User: A binder for this site on an archaeal polymerase nucleotidyl transferase domain-containing protein has to satisfy the backbone of a strand edge while accommodating aromatic, aliphatic and charged side chains nearby. How does the starting minibinder meet that mixture?

Target: METGKDVELLRQRLRSLQESCVKAILLFGSKARGESGERSDVDLLVLHEGCEVEDTVLRRRHLYNLLREAIGEESEELTVVDMELKRFLKPREITSLLLNIYWDAVVVYDLTGSVEGFLKGVRDKILKSGLKRVRDGKAYYWVLPEPLKEVKIL

Starting binder: MSEEEKQLIKYVKNTMKKDKSIVKAIIKKEAEGEYDIYLYDKNGKLKKAVYVTFEKSGKSNVYLSLD

The two are predicted to dock like this:
Amino acid sequence: METGKDVELLRQRLRSLQESCVKAILLFGSKARGESGERSDVDLLVLHEGCEVEDTVLRRRHLYNLLREAIGEESEELTVVDMELKRFLKPREITSLLLNIYWDAVVVYDLTGSVEGFLKGVRDKILKSGLKRVRDGKAYYWVLPEPLKEVKIL
Amino acid sequence: MSEEEKQLIKYVKNTMKKDKSIVKAIIKKEAEGEYDIYLYDKNGKLKKAVYVTFEKSGKSNVYLSLD
Repeated sequence: METGKDVELLRQRLRSLQESCVKAILLFGSKARGESGERSDVDLLVLHEGCEVEDTVLRRRHLYNLLREAIGEESEELTVVDMELKRFLKPREITSLLLNIYWDAVVVYDLTGSVEGFLKGVRDKILKSGLKRVRDGKAYYWVLPEPLKEVKIL
Repeated sequence: MSEEEKQLIKYVKNTMKKDKSIVKAIIKKEAEGEYDIYLYDKNGKLKKAVYVTFEKSGKSNVYLSLD
């Protein structure tokens, strides 16, 4: 299945989303990388601001139900993670998962209009930093160019 | 020993085979499916650092906050 068709369907389904605290939604993981098979998960990162539900677990459950309703694919596994938009733009720590998202993610919903530009900027900095990713099975290895030198991508 | 840890040990062994100056490895689990690998020479100099993520799969999806 072509990645472009999956993305276009997600964008269509999410166009009418009714939740003001949801500012952007990113597709990440194998579907974003074009590595998916028929049973690959749909991995979505929700970037939010000012959600009424402050409890992390309850908020994620709400967002999961919201997205499941919108996209309607009962046979596909759905993974929803969420974070504050400002923490995505200025994270406390850049994990390997966040690096993968920065590198792979496809914007499928964006009320801010600025996330694509942010991702392009970060990807340029990753390229210039010398960080390199190698895949082996389900593992993604980010190799530092020089282990003791600081690598700045934000 | 988990399957993830077995794969990381294989990665370390292969890396040390290709670079004989590397004599020590530390594999540090940072979170489920997230590991750091630090490889040192005989003088304790850090020669290589690698951040590793394993993709999760299956019906019991893990909901993570990246906050």

Reply: Every structure and binding effect here is computed, not measured. The binder's third strand pairs with the target's backbone along the stretch from K138 to L144. Its first helix lies against target Y141, and its closing loop reaches toward target R60. Each mutant is compared with the baseline, the best design so far.

User: What happens with L46->R in the binder?

Reply: L46 sits in a loop, resting against target P147 and L148. Predicted affinity falls sharply, and the mutant has no reliable placement. A charged group is probably a poor substitute for leucine on this nonpolar patch.

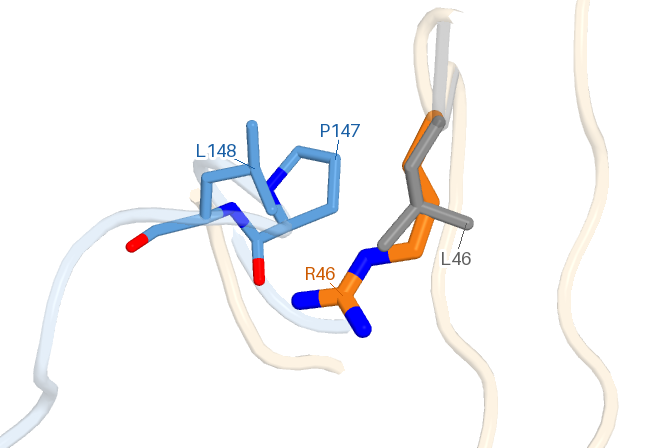
L46->R overlaid on the earlier pose near target P147 and L148, with the old side chain gray, the new one orange and target residues blue. These views use one predicted model apiece and draw its polar contacts as dashes; the text goes by what most predictions agree on, which may be fewer bonds.

User: And V50->A together with S65->Y?

Reply: V50, in the third strand, contacts target Y141 and V143, while loop residue S65 grazes target R60. The pair comes out far behind in the prediction, with no dependable pose. Lost valine packing is a plausible cause, but the bulky tyrosine could also contribute.

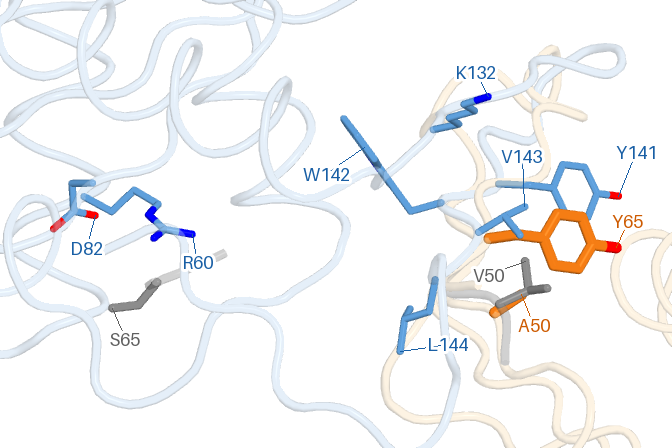
V50->A and S65->Y overlaid on the earlier pose, with target R60, Y141 and V143.

User: What about L8->N?

Reply: L8 leans from the first helix onto target Y141. The mutation is expected to hurt. The resulting geometry is uncertain, but a polar amide likely covers the aromatic ring less well than leucine does.

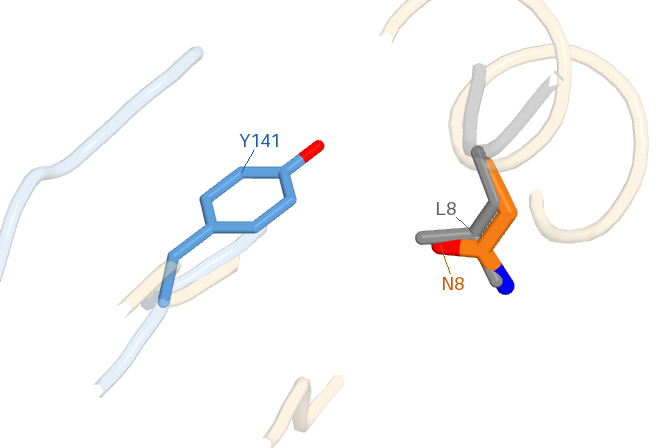
L8->N overlaid on the earlier pose beside target Y141.

User: How does L64->E fare?

Reply: This loop leucine hydrogen-bonds through its backbone to target R60. The mutant is inferior by the score and cannot be placed with confidence. An acid near an arginine evidently guarantees no gain, though the contacts leave the cause open.

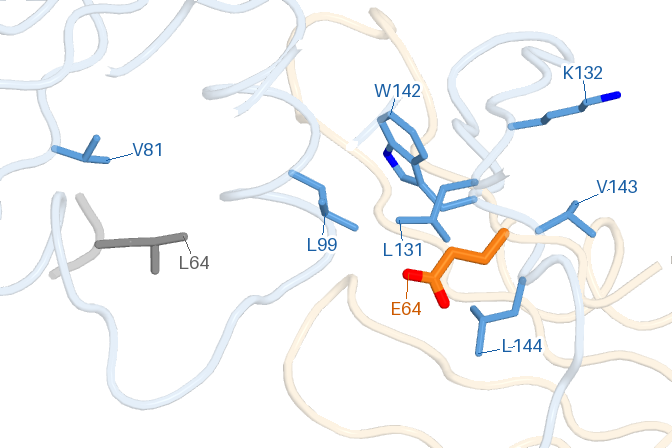
L64->E overlaid on the earlier pose, with target V81, L99 and W142.

User: What does A49->L do?

Reply: A49, in the third strand, pairs with the backbone of target L144 and nestles against L144 and P147. The modelled interaction gets weaker, and no clear pose emerges. Leucine may be too large for the space. The starting design remains the baseline.

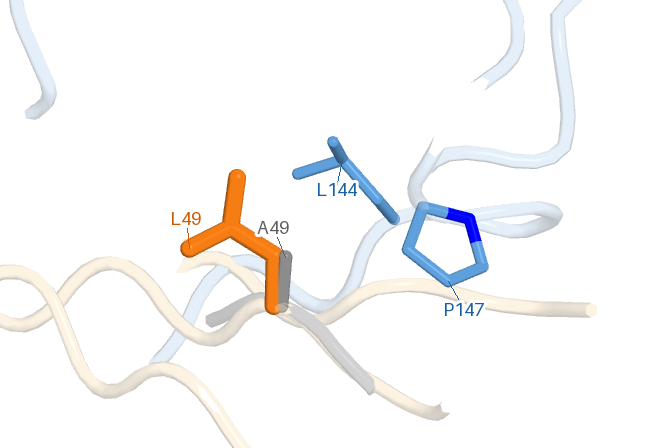
A49->L overlaid on the earlier pose near target L144 and P147.

User: And T53->Y?

Reply: On the same strand, T53 hydrogen-bonds to target S96 and the L97 backbone, and pairs with target Y140. Predicted affinity rises, so Y53 joins the baseline. The tyrosine keeps the pairing and lies against target S96, L97 and N100, while binder E34 gains hydrogen bonds to the backbone of S96 and L97. The ring probably adds buried surface while E34 satisfies the polar groups.

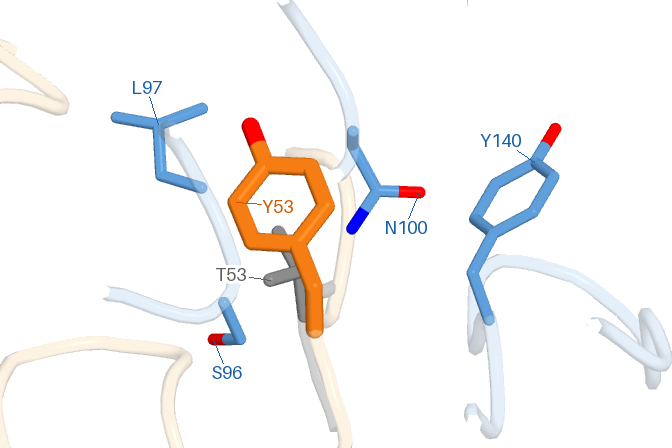
T53->Y with target S96, L97, N100 and Y140.

User: What about Y51->M with S60->G?

Reply: Strand residue Y51 pairs with target W142 and touches L144; loop residue S60 contacts and hydrogen-bonds to target T79. This mutant comes out far ahead in the prediction, and both mutations carry forward. M51 keeps the tyrosine's contacts and adds target T95 and S96, while G60 only brushes target E77. A flexible methionine may fit better, or glycine may relax the loop; their contributions cannot be separated.

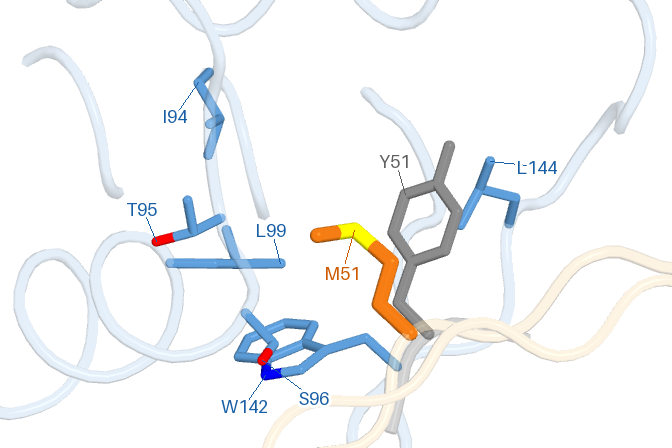
Y51->M with target T95, S96, W142 and L144.

User: How does K48->L compare?

Reply: K48, in the third strand, lies against target V143. Predicted affinity is about unchanged, and the baseline keeps lysine. Leucine scarcely reaches V143, suggesting that extra hydrophobicity finds little to cover here.

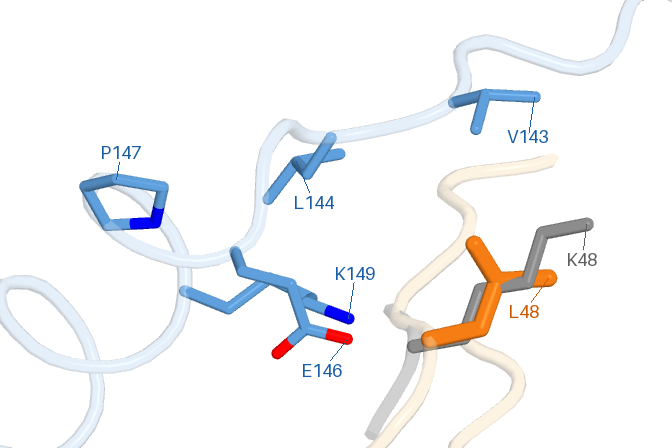
K48->L with target V143, L144 and E146.

User: And Q7->H with M51->L?

Reply: Helix residue Q7 hydrogen-bonds to target Y141 and the D136 backbone. M51 touches target T95, S96 and L144 and pairs with W142. The mutant is roughly level by the score and is not adopted. H7 preserves the hydrogen bonds and adds packing on the same partners, while L51 loses T95 and S96. The changes could each be neutral, or could offset one another.

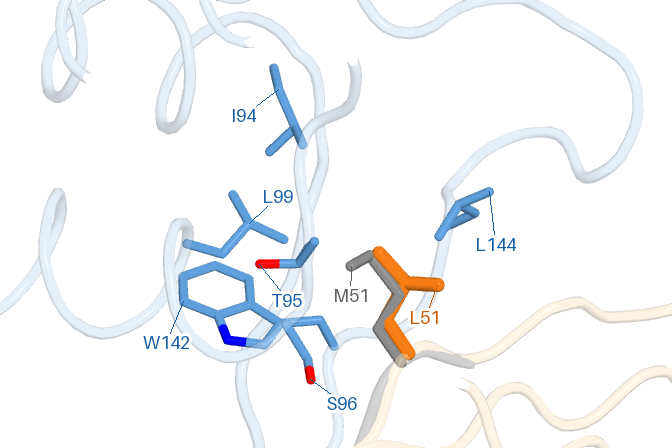
M51->L with target T95, S96, W142 and L144.

User: What does K59->Q do?

Reply: Loop residue K59 only skims target D41. The modelled interaction stays much the same, and the baseline stands. Glutamine finds no lasting partner, although binder Y63 gains contact with target Y64. Position 59 seems peripheral.

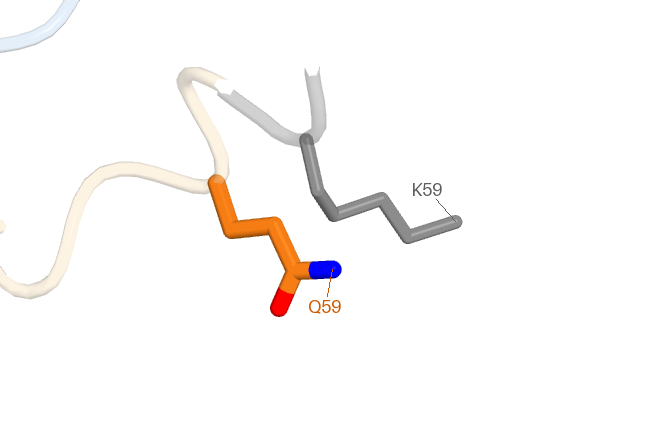
K59->Q with the old binder overlaid on the new pose and no target residue near enough to draw.

User: What about L66->F?

Reply: In the current baseline, this loop leucine has no consistent target contact. The prediction is about even, so leucine stays. F66 pairs with the backbone of target D82 and rests on M83 and L97, while binder E55 loses a hydrogen bond to the target's S30 backbone. The contacts do not clearly explain why the added packing brings no gain.

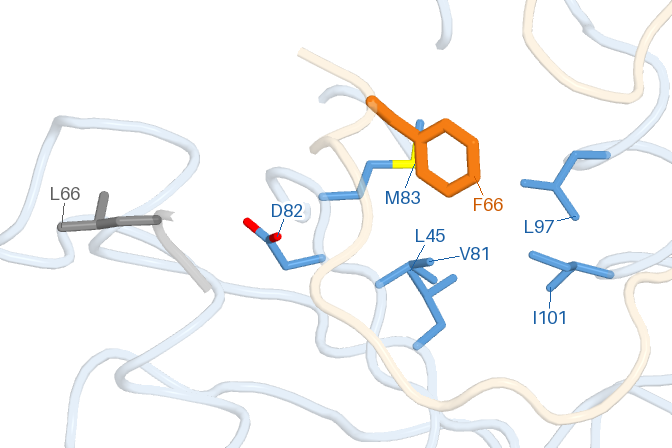
L66->F with target D82, M83 and L97, the old binder overlaid on the new pose.

User: How does E55->Y fare?

Reply: E55, in the loop after the third strand, forms a salt bridge with target R33. It also touches target G29 and bonds to the S30 and K138 backbones, with the target acids E35 and D43 nearby. The mutation is expected to hurt badly. Tyrosine keeps the K138 pairing and engages target R135 and Y140, but gives up G29, S30 and R33. Those new contacts apparently cannot replace the charge pair.

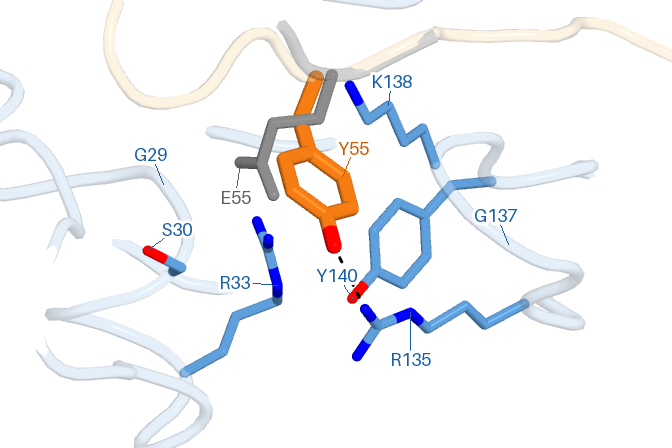
E55->Y with target R33, R135, K138 and Y140.

User: And L64->R?

Reply: L64 now lies against target R60 and R61. The modelled interaction gets stronger, and R64 enters the baseline. Its backbone hydrogen-bonds to target R60 and to the D82 backbone, while binder D67 gains contacts with target M83 and E84. The tail appears better seated. Positive charge may suit the neighbourhood of D82, though no salt bridge is predicted.

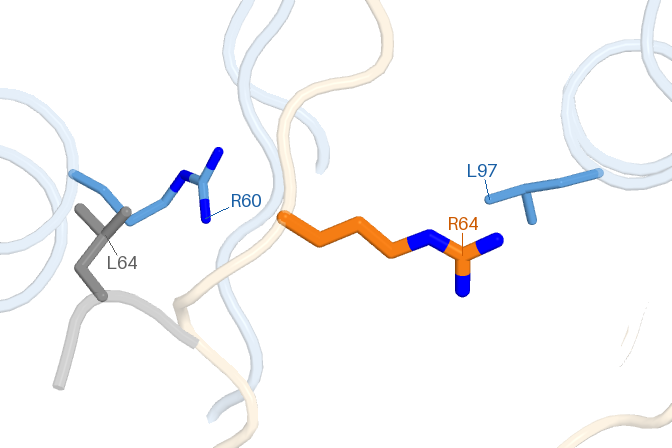
L64->R with target R60 and L97, the old binder overlaid on the new pose.

User: What happens with E55->I?

Reply: Here E55 touches target G29 and Y140, pairs with K138 and bridges to R33. Predicted affinity falls steeply. Isoleucine retains the backbone pairing and the Y140 contact but cannot form the salt bridge, which is the likely cost. Binder L8 also slips off target Y141.

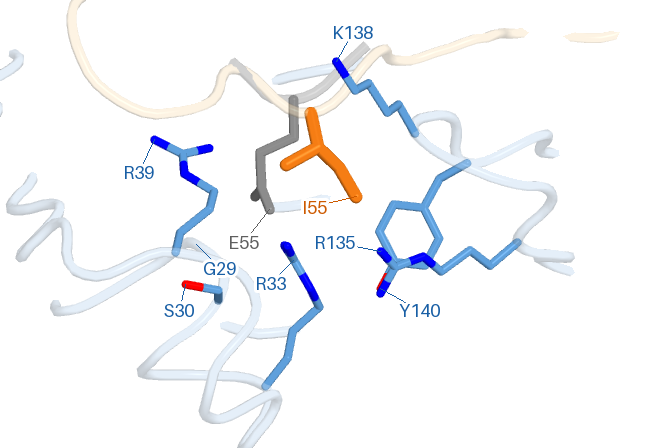
E55->I with target G29, R33, K138 and Y140.

User: What about R64->E?

Reply: R64 has backbone hydrogen bonds to target R60 and D82. The mutant comes out behind in the prediction, and glutamate holds no persistent contact. Repulsion from D82 may displace the loop, which would also fit the L64->E result.

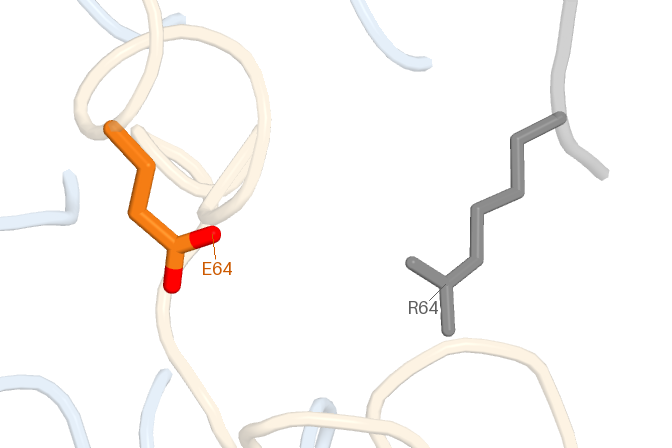
R64->E with the old binder overlaid on the new pose and no target residue within drawing range.

User: And M51->V?

Reply: M51 covers target T95 and S96 while pairing with W142. Valine is inferior by the score. It keeps the pairing and S96 but loses T95, and binder E34 stops packing against target L97. The short, branched side chain probably lacks reach, although the leucine double mutant loses T95 without a net penalty.

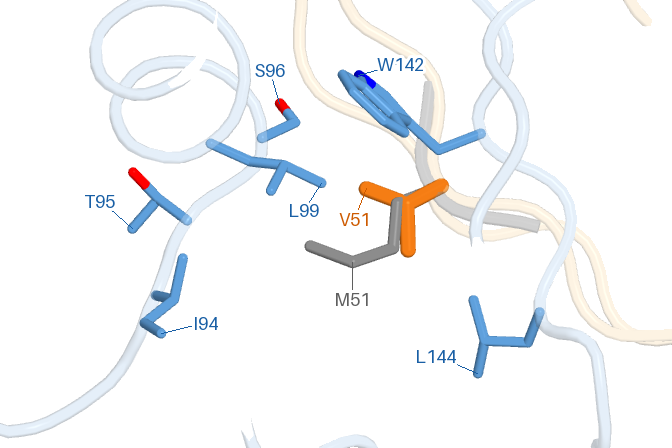
M51->V with target T95, S96 and W142.

User: How does E55->T compare?

Reply: E55 still holds the salt bridge to target R33, alongside its G29, K138 and Y140 contacts. The modelled interaction gets much weaker. Threonine keeps the pairing and Y140, and adds a hydrogen bond to the K138 backbone, but loses R33 and G29. Polarity without negative charge and length seems insufficient.

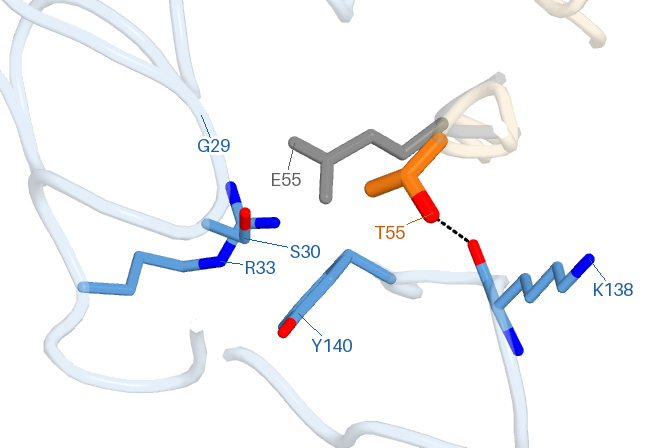
E55->T with target G29, R33, K138 and Y140.

User: What about M51->H with R64->Y?

Reply: M51 contacts target T95, S96 and W142, and the R64 backbone bonds to target R60 and D82. This pair is far inferior by the score. H51 stays paired with W142 but trades its packing for a hydrogen bond to S96. The new tyrosine touches target V81 without arginine's backbone bonds, and binder E34 loses its bonds to the target's S96 and L97 backbone. Either mutation, or both, could be responsible.

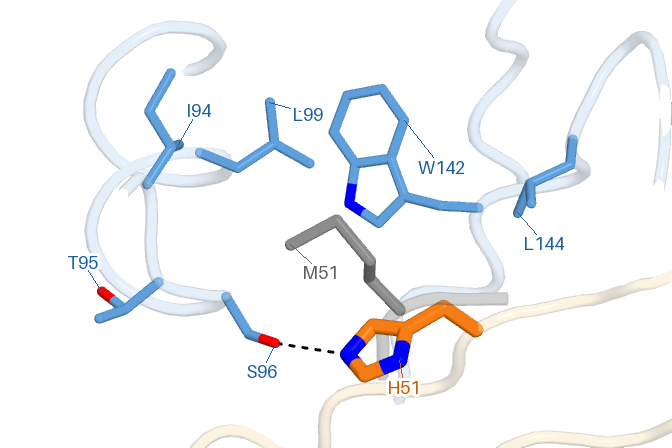
M51->H with target T95, S96 and W142.

User: And S65->K?

Reply: Loop residue S65 makes only glancing contact with target R60 and D82. Predicted affinity hardly moves, and serine stays. Lysine has no stable partner; binder L66 and D67 lose some contacts, while M51 gains target L99. These shifts may roughly balance.

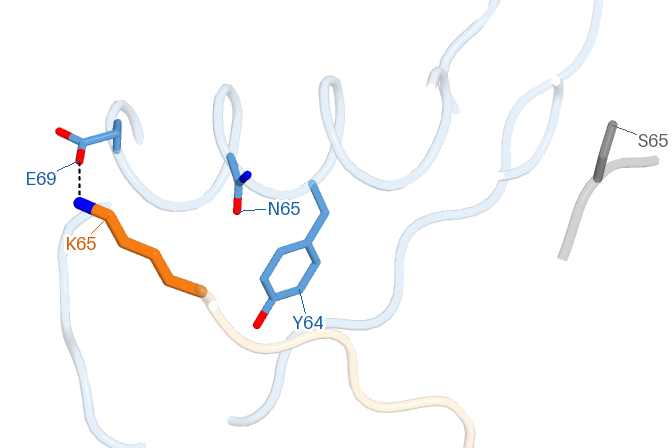
S65->K with target Y64, N65 and E69, the old binder overlaid on the new pose.

User: Which design is best overall?

Reply: The one carrying Y51->M, T53->Y, S60->G and L64->R. It comes out far ahead of the start in the prediction, with a confidently modelled interface.

Its sequence: MSEEEKQLIKYVKNTMKKDKSIVKAIIKKEAEGEYDIYLYDKNGKLKKAVMVYFEKSGKGNVYRSLD

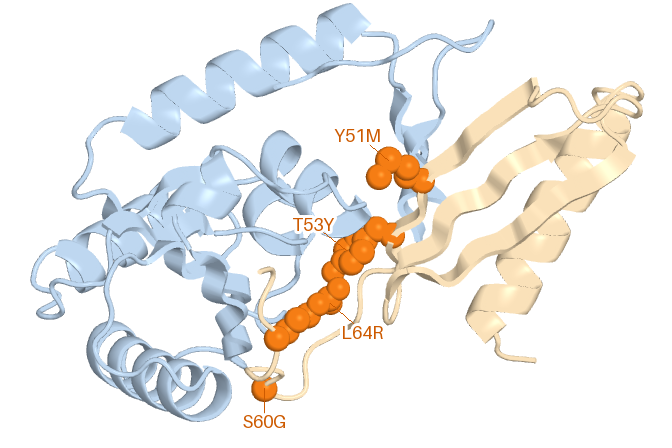
The whole final complex, with the target pale blue, the binder pale orange and side chains that differ from the start as orange spheres.

User: What does this target want from a binder?

Reply: The predictions favor a binder strand paired with the target backbone from K138 to L144, followed by glutamate at binder position 55 facing target R33. Aromatic, aliphatic and neutral polar replacements there all carry large predicted penalties, even with the backbone pairing intact.

Along that strand, they favor tyrosine at 53 against target S96, L97 and N100, and a small residue at 49. Methionine at 51 is preferred to valine, while leucine is tolerated alongside Q7->H. Binder L8 and L46 are best kept nonpolar, against target Y141 and L148 respectively. Support for binder V50 and G60 comes only from paired mutations.

In the binder's tail, arginine at 64 is favored, with its backbone bonded to target R60 and D82, whereas the single changes at 48, 59, 65 and 66 make little predicted difference. The predictions argue against an acid at 64, bulk at 49, polar groups in place of L8 or L46, and any replacement at 55 that gives up the salt bridge.